# Mutating a nanobody against a type II secretion system protein

The target was a type II secretion system protein from Campylobacterota.

Target sequence: MHRQAILTQLGYSVSENTIAQLERVIANTVGFEHIEKHLITLHDALKPLHSFVALSSNKDYFKIKNEAHGDELIDEVNAIIAKWAEKYKVTLEKVPNKHTYYVIAYK

Starting nanobody, numbered sequentially along the chain: QLQLVESGGGLVQAGGSMRLSCAASGTSFPFIMGWHRQAPGKQRELVARILGDVPKYDDSVKGRFTISRDNTKNTVYLQMNSLKVEDTAVYYCAAAEGFIPPMADSDYLYWGQGTQVTVSS

Structure prediction before any mutation:
Amino acid sequence: MHRQAILTQLGYSVSENTIAQLERVIANTVGFEHIEKHLITLHDALKPLHSFVALSSNKDYFKIKNEAHGDELIDEVNAIIAKWAEKYKVTLEKVPNKHTYYVIAYK
Amino acid sequence: QLQLVESGGGLVQAGGSMRLSCAASGTSFPFIMGWHRQAPGKQRELVARILGDVPKYDDSVKGRFTISRDNTKNTVYLQMNSLKVEDTAVYYCAAAEGFIPPMADSDYLYWGQGTQVTVSS
Repeated sequence: MHRQAILTQLGYSVSENTIAQLERVIANTVGFEHIEKHLITLHDALKPLHSFVALSSNKDYFKIKNEAHGDELIDEVNAIIAKWAEKYKVTLEKVPNKHTYYVIAYK
Repeated sequence: QLQLVESGGGLVQAGGSMRLSCAASGTSFPFIMGWHRQAPGKQRELVARILGDVPKYDDSVKGRFTISRDNTKNTVYLQMNSLKVEDTAVYYCAAAEGFIPPMADSDYLYWGQGTQVTVSS
């Protein structure tokens, strides 16, 4: 199942609840088919930097969470996320007072 | 065809300052650039890297060295202050592809010829 594979790649257990959450997030993300591969690749690349992609239930978007250790690595990961969004034409919305970004849409 | 050319090395007394330059040509200016050094009998090591305009330093040079980039000149700089004899090395400019931070020296695909920095006591 395509949905099952996305959940597994993002480190989620596959259940009726997580599938339903993922489907809401995908439906809410305009142009997700252009973002999907790049988002999974980003998730894997950020893991060594303690950073990752997650599902947000509050706004039904994917989140990119920068939890890098130390101010220098935090700044680097923010620069990577900005460059990634620019390269793949992704609209991001930063969460106030957090190093967290909602994945809004493909431009 | 990316080419990296270092300049600015030479002899300097301990406590002195020096600025290295690395001009990039041949392709678009890379997002990820770094300065590395190799002292006699030692392995080449990362000194500083810059992702876009965001720097990161090896602990041995923090507070003394500053990496910066000028996108209008396709040039990366290393300002070295409070130089120590231990900073004596050949300094290399390097670039990685893409936007994912290099994990090791082998992840830098492009290297300059190197410039010698000698710090005398």

All structures and binding effects described here were computed, not measured.

## Trial 1: L51F+I100N

In the starting nanobody, the first parent, L51 in CDR2 rested against the target's E76 and I80, while I100 in CDR3 touched target A45. The predicted effect of L51F+I100N on binding was strongly unfavorable.

The variant had no reliable modelled position on the target. The larger ring may have crowded its neighbors, or the polar asparagine may have suited A45 poorly.

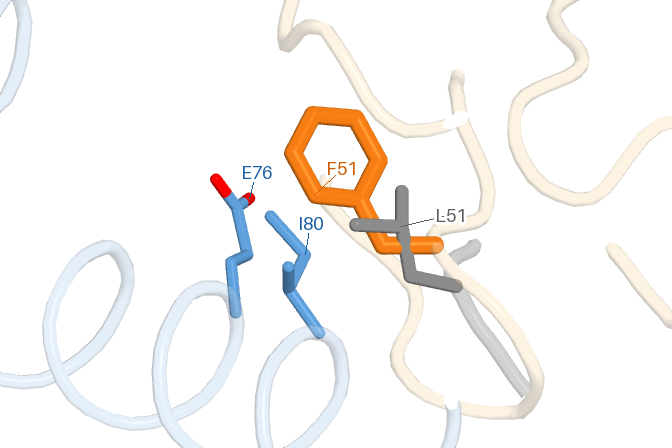
L51F near target E76 and I80, with the old side chain in gray, the new one in orange and target residues in blue. The close-ups each come from a single predicted structure, whose polar contacts are dashed; some don't hold up in repeat predictions, and the text doesn't count them.

## Trial 2: V54T

V54 in CDR2 lay against the target's helical residues D75, E76 and A79. With threonine in its place, predicted affinity went sharply down.

No convincing complex emerged. Threonine has nearly the shape of valine but trades a methyl for a hydroxyl, which suggests that this spot needs a nonpolar surface.

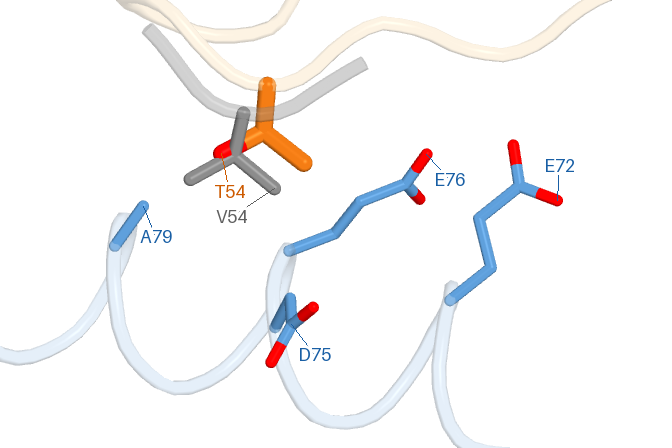
V54T beside target E72, D75, E76 and A79.

## Trial 3: K56R+Y57L

In CDR2, K56 leaned on target E72, L73 and E76, and Y57 made a backbone hydrogen bond to E72. The binder bearing K56R+Y57L was predicted to stick better than the parent, and it became the new parent.

R56 formed salt bridges with both glutamates and lay against E76, while L57 had no lasting target contact. In CDR3, I100 picked up target I80 as P101 lost its packing against target L49 and I80. Arginine's broad, charged tip is well suited to spanning neighboring acids, a plausible source of the gain, although neither mutation was tested alone.

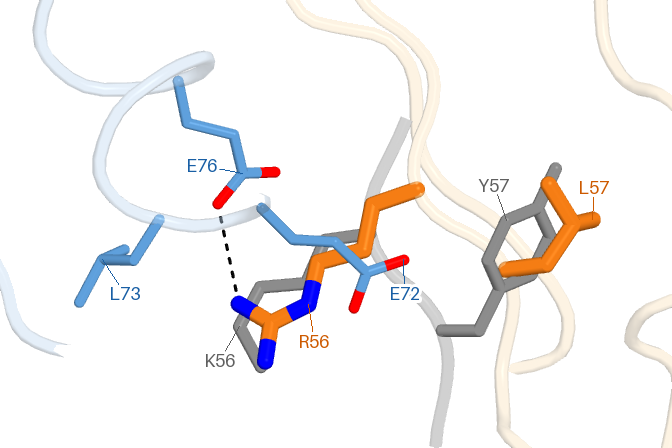
K56R+Y57L with target E72, L73 and E76.

## Trial 4: F99W

F99 in CDR3 sat among the target's K83, W84, K87 and Y88. Enlarging it to tryptophan had an unfavorable computed effect on binding.

W99 kept the other contacts but lost Y88, and the binder's P101 replaced I100 against target I80. The bigger ring seems to have shifted the loop into a poorer fit.

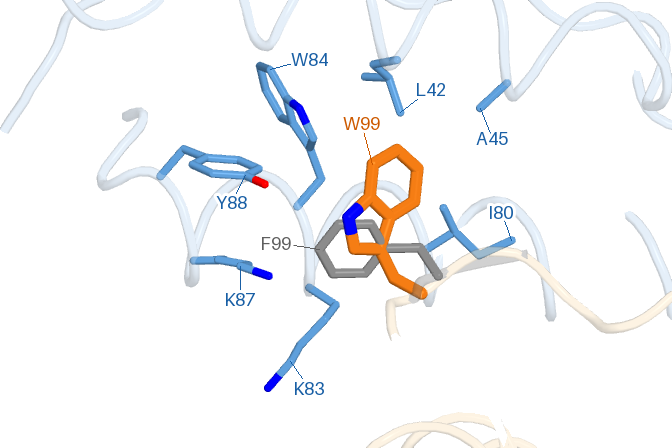
F99W among target residues including K83, W84, K87 and Y88.

## Trial 5: F31V

F31 in CDR1 covered target A79, I80 and K83. Changing it to valine sent modelled affinity steeply down.

The variant could not be placed with confidence. A short, branched side chain probably could not span the helix surface that the ring had covered.

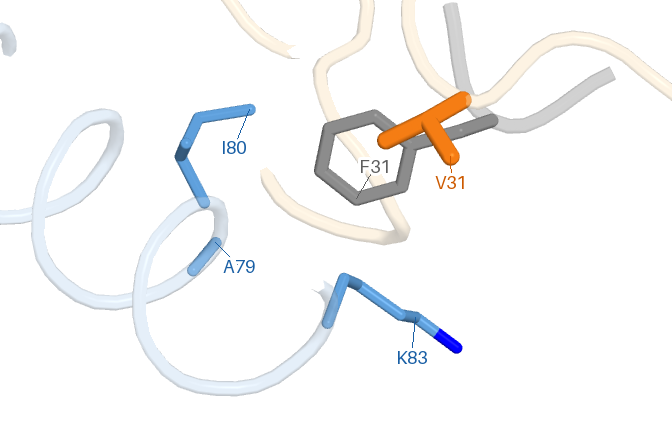
F31V near target A79, I80 and K83.

## Trial 6: F99W+P101I

In the parent's CDR3, F99 contacted target K83, W84, K87 and Y88, while P101 only grazed target I80. With F99W+P101I, the binder was predicted to hold the target better, and both mutations were carried forward.

W99 kept all of phenylalanine's partners and added I80. I101 settled against target L49, E76, V77 and I80, while the binder's I100 let go of I80. This variant differed from trial 4 only by P101I, so that mutation turned a loss into a gain. Isoleucine likely filled a mostly hydrophobic patch, and removing proline may have freed the loop to seat the tryptophan.

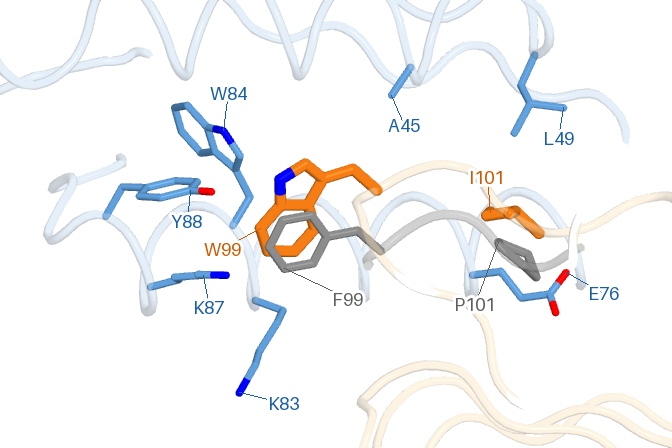
F99W+P101I with target A45, L49, E76, K83, W84, K87 and Y88.

## Trial 7: L51I+V54I

The binder's L51 touched target E76 and I80, and its V54 touched target D75, E76 and A79. Making both isoleucine was predicted to be highly unfavorable for binding.

I51 kept the same partners, but I54 only brushed its own. The extra carbon at 54 or the altered branching at 51 may have stopped CDR2 from lying flush with the helix.

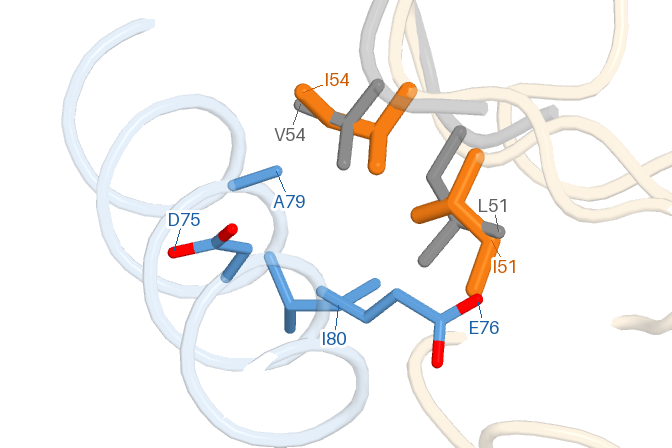
L51I+V54I beside target D75, E76, A79 and I80.

## Trial 8: F31V+W99L

These mutations replaced two binder rings: F31, on target A79, I80 and K83, and W99, on target I80, K83, W84, K87 and Y88. Computed affinity fell a long way.

There was no dependable bound structure. F31V had already been very damaging alone, so this result said little about leucine at 99.

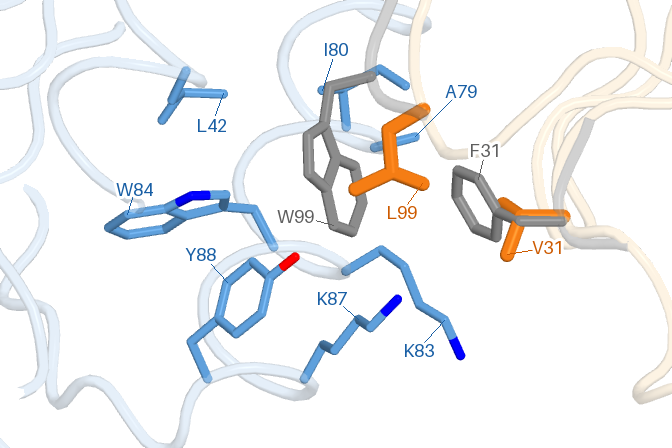
F31V+W99L laid onto the parent's pose, near target residues including A79, I80, K83 and W84.

## Trial 9: D105P

D105 in CDR3 had no persistent contact with the target. The binder bearing D105P was predicted to stick more tightly than the parent and took over that role.

P105 made no lasting contact either, so the contacts did not explain the gain. Proline may have stiffened the loop in a useful shape, or losing a negative charge may have helped near a partly acidic surface.

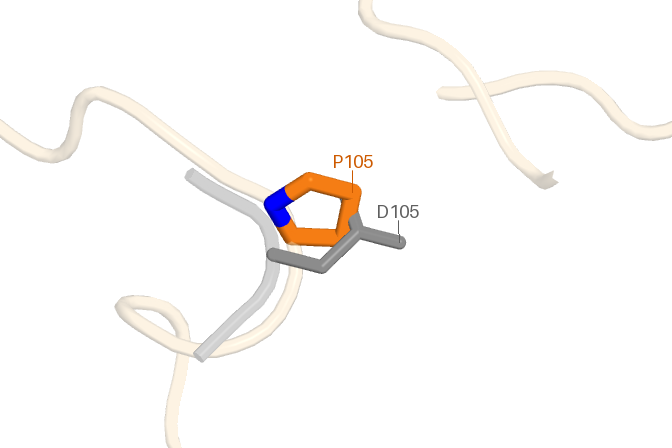
D105P, with no target residue close enough to be drawn.

## Trial 10: R56A

The binder's R56 lay against target E72 and E76 and formed salt bridges with both. Trimming it to alanine had a severely unfavorable predicted effect on binding.

The nanobody no longer had a well-defined place on the target. Alanine removes both charge and reach, which points to the arginine as an anchor.

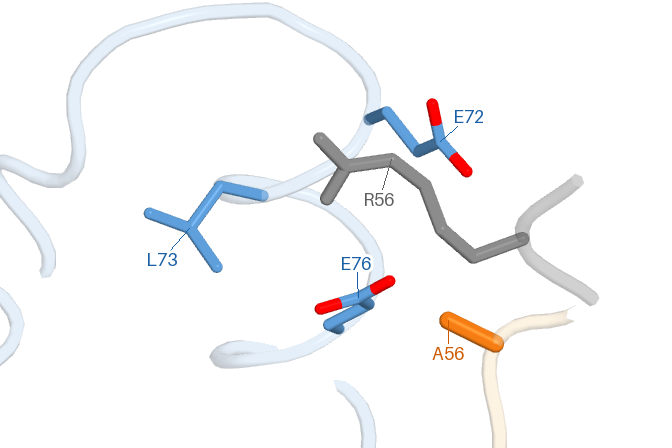
R56A near target E72, L73 and E76.

## Trial 11: R56V+I100M

In the parent, R56 paired with target E72 and E76, and I100 touched target A45. With R56V+I100M, expected affinity dropped sharply.

No trustworthy binding mode appeared. Valine cannot form salt bridges, which could account for the loss, but methionine's share could not be separated.

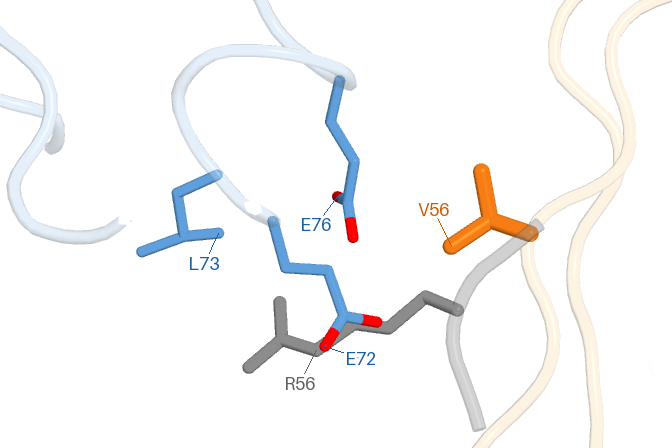
R56V beside target E72, L73 and E76.

## Trial 12: F31S+L51H

The binder's F31 and L51 both rested on target I80, with F31 also reaching A79 and K83, and L51 reaching E76. The F31S+L51H variant was predicted to stick far less well than the parent.

Its placement was uncertain. Both replacements are more polar, and together they probably stripped away much of the hydrophobic cover around I80.

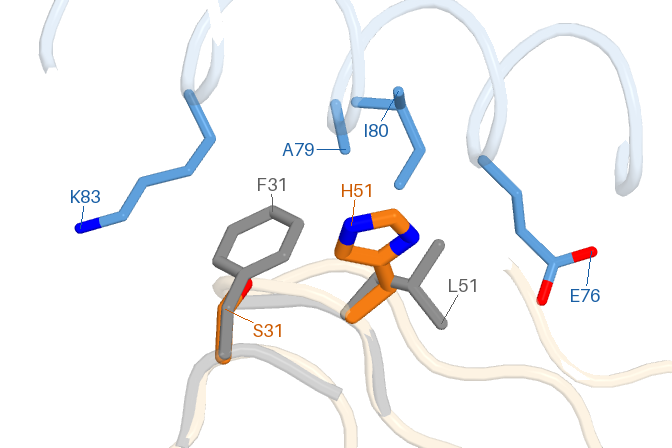
F31S+L51H laid onto the parent's pose, with target E76, A79, I80 and K83.

## Trial 13: F31W

F31, the CDR1 ring over target A79, I80 and K83, became tryptophan. The modelled effect on binding was strongly unfavorable.

W31 kept those partners, but the CDR3 contacts changed. W99 left target K87 and picked up T41, L42 and A45, while the binder's I101 lost target L49 and V77. The larger ring apparently fitted only at the expense of the neighboring loop.

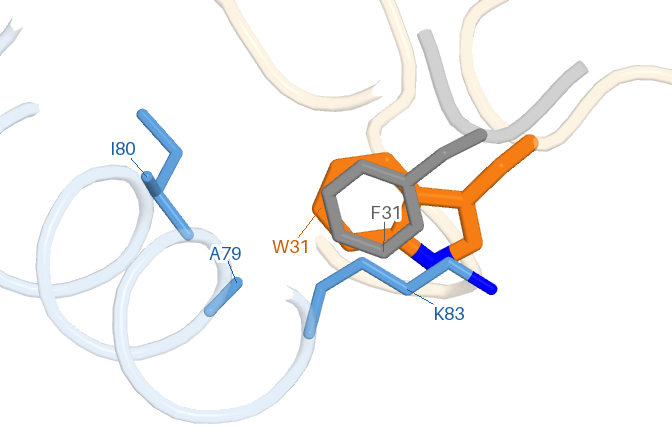
F31W against target A79, I80 and K83.

## Trial 14: F31L+W99F

The binder's F31 covered target A79, I80 and K83, and its W99 spanned target I80, K83, W84, K87 and Y88. With F31L+W99F, predicted affinity went far down.

F99 retained all of tryptophan's partners, but L31 kept only K83, and the binder's I100 lost target A45. That pattern suggests leucine covered too little of the helix, though the smaller ring at 99 may also have contributed.

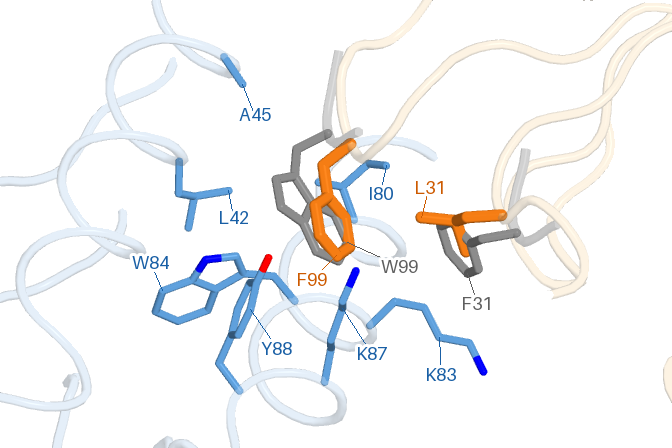
F31L+W99F among target residues including A45, I80, K83 and W84.

## Trial 15: R56M

Methionine replaced the binder's R56, the salt-bridge partner of target E72 and E76. This binder was expected to hold on much more weakly than the parent.

No clear bound arrangement was found. Methionine is long and flexible but neutral, so length without positive charge appears insufficient here.

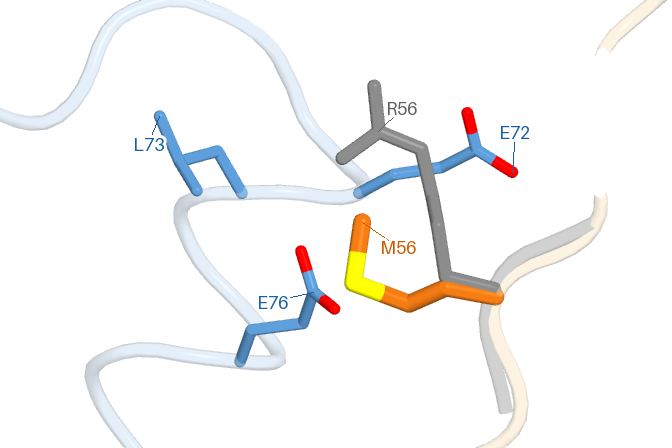
R56M laid onto the parent's pose, near target E72, L73 and E76.

## Trial 16: V54K

V54K put a positive charge in CDR2 where valine had touched target D75, E76 and A79. Its computed effect on binding was very unfavorable.

The nanobody adopted a different pose, with K54 hydrogen-bonded to the backbone of target K107. Despite the nearby acids, the original site probably had room only for a compact, nonpolar side chain.

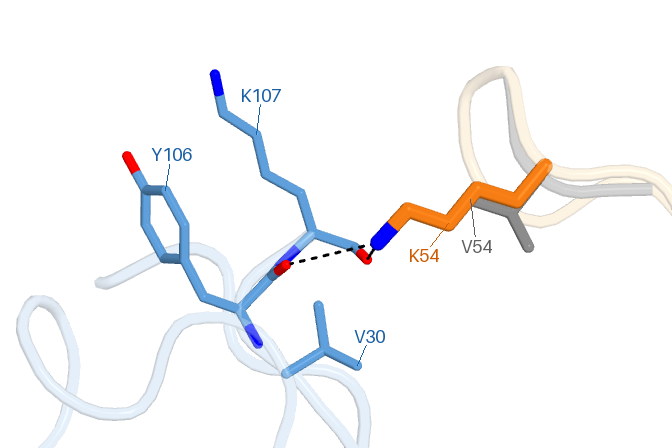
V54K with the parent laid onto the new pose, near target V30, Y106 and K107.

## Trial 17: R56K+I100P

The parent's R56 bridged target E72 and E76, and its I100 rested on target A45. R56K+I100P pushed modelled affinity steeply down.

The complex could not be modelled reliably. Lysine keeps the charge but had not formed these salt bridges in the starting design, and proline may have distorted CDR3. Either could have contributed.

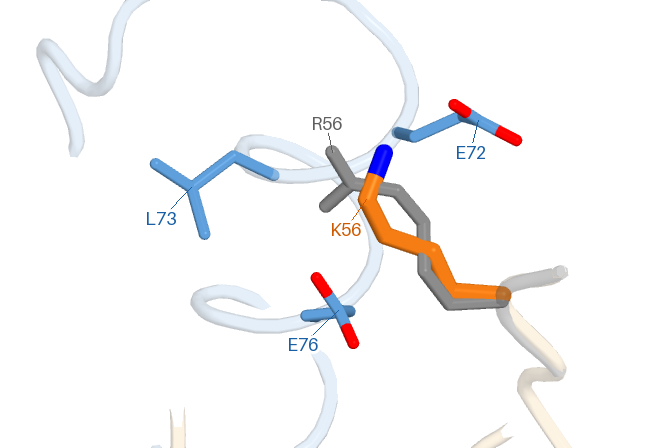
R56K laid onto the parent's pose, beside target E72, L73 and E76.

## Trial 18: L51F

The binder's L51, against target E76 and I80, became phenylalanine, this time alone. The variant was predicted to stick far worse than the parent.

As in trial 1, no convincing pose emerged, and here I100N was not needed for the loss. The rigid ring was probably too bulky for the space leucine occupied.

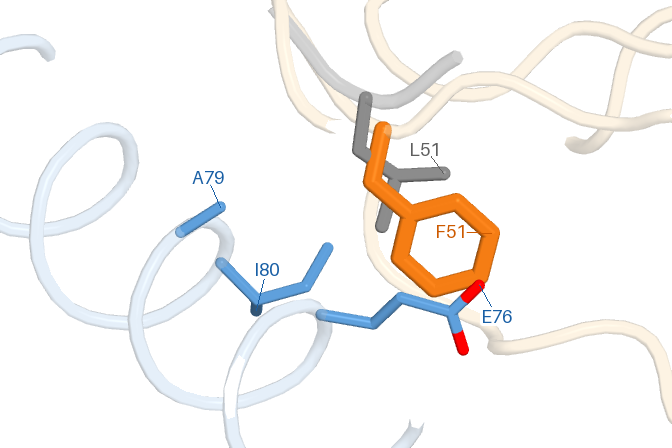
L51F near target E76, A79 and I80.

## Trial 19: R56K+W99V

The binder's R56 paired with target E72 and E76, while its W99 lay across target I80, K83, W84, K87 and Y88. The predicted effect of R56K+W99V on binding was heavily unfavorable.

The variant had no dependable position on the target. Valine likely left much of the tryptophan's patch bare, and lysine may have weakened the charge pairing, but their effects were not separated.

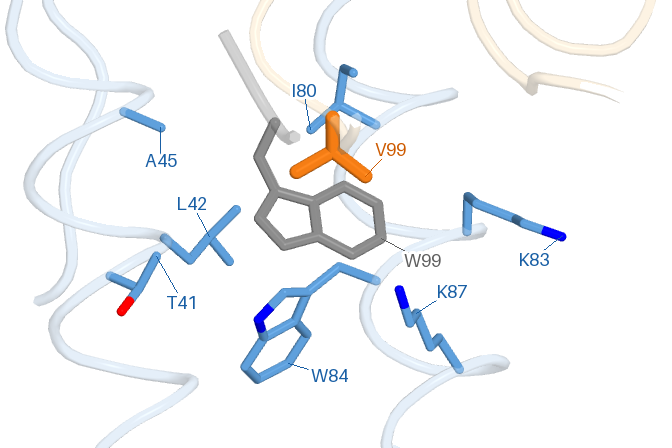
W99V laid onto the parent's pose, among target residues including I80, K83, W84 and K87.

## The final design: K56R+Y57L+F99W+P101I+D105P

The best design overall came from trial 9 and carried the mutations from trials 3 and 6 as well. Its predicted binding was far better than that of the starting nanobody, and its interface was modelled with confidence.

Final sequence: QLQLVESGGGLVQAGGSMRLSCAASGTSFPFIMGWHRQAPGKQRELVARILGDVPRLDDSVKGRFTISRDNTKNTVYLQMNSLKVEDTAVYYCAAAEGWIIPMAPSDYLYWGQGTQVTVSS

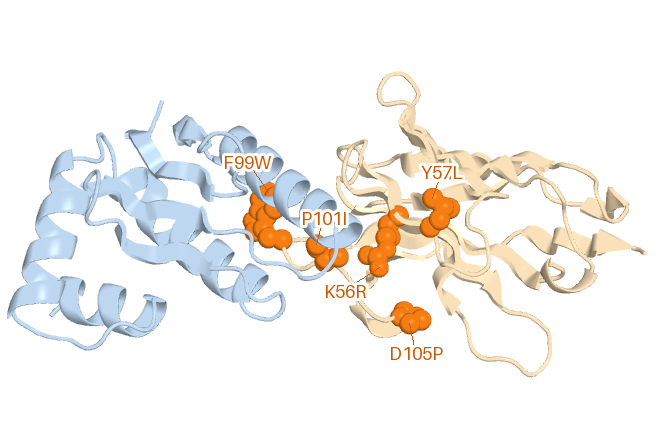
The whole final complex, with the target in pale blue, the binder in pale orange and the side chains that differ from the start as orange spheres.

## What this target wants from a binder

The predictions favored positive charge facing the target's E72 and E76. Arginine at binder position 56 bridged both, supported by the binder's R49 on E76 and framework K62 on E72. Every variant that replaced R56 fared far worse.

Around target A79 and I80, they favored closely fitted hydrophobic side chains on the binder: phenylalanine at 31, leucine at 51 and valine at 54. Larger rings at 31 or 51, a small residue at 31, and polarity or charge at 54 were all costly changes to avoid.

In CDR3, they favored an aromatic residue at 99 against target K83, W84, K87 and Y88, together with isoleucine at 101 reaching target L49, V77 and I80. Tryptophan at 99 came out ahead only alongside that isoleucine. The binder's I100 and M103 added nonpolar contacts with target A45 and L49, respectively, although neither was tested alone. Proline was preferred to aspartate at binder position 105, even without a stable contact of its own.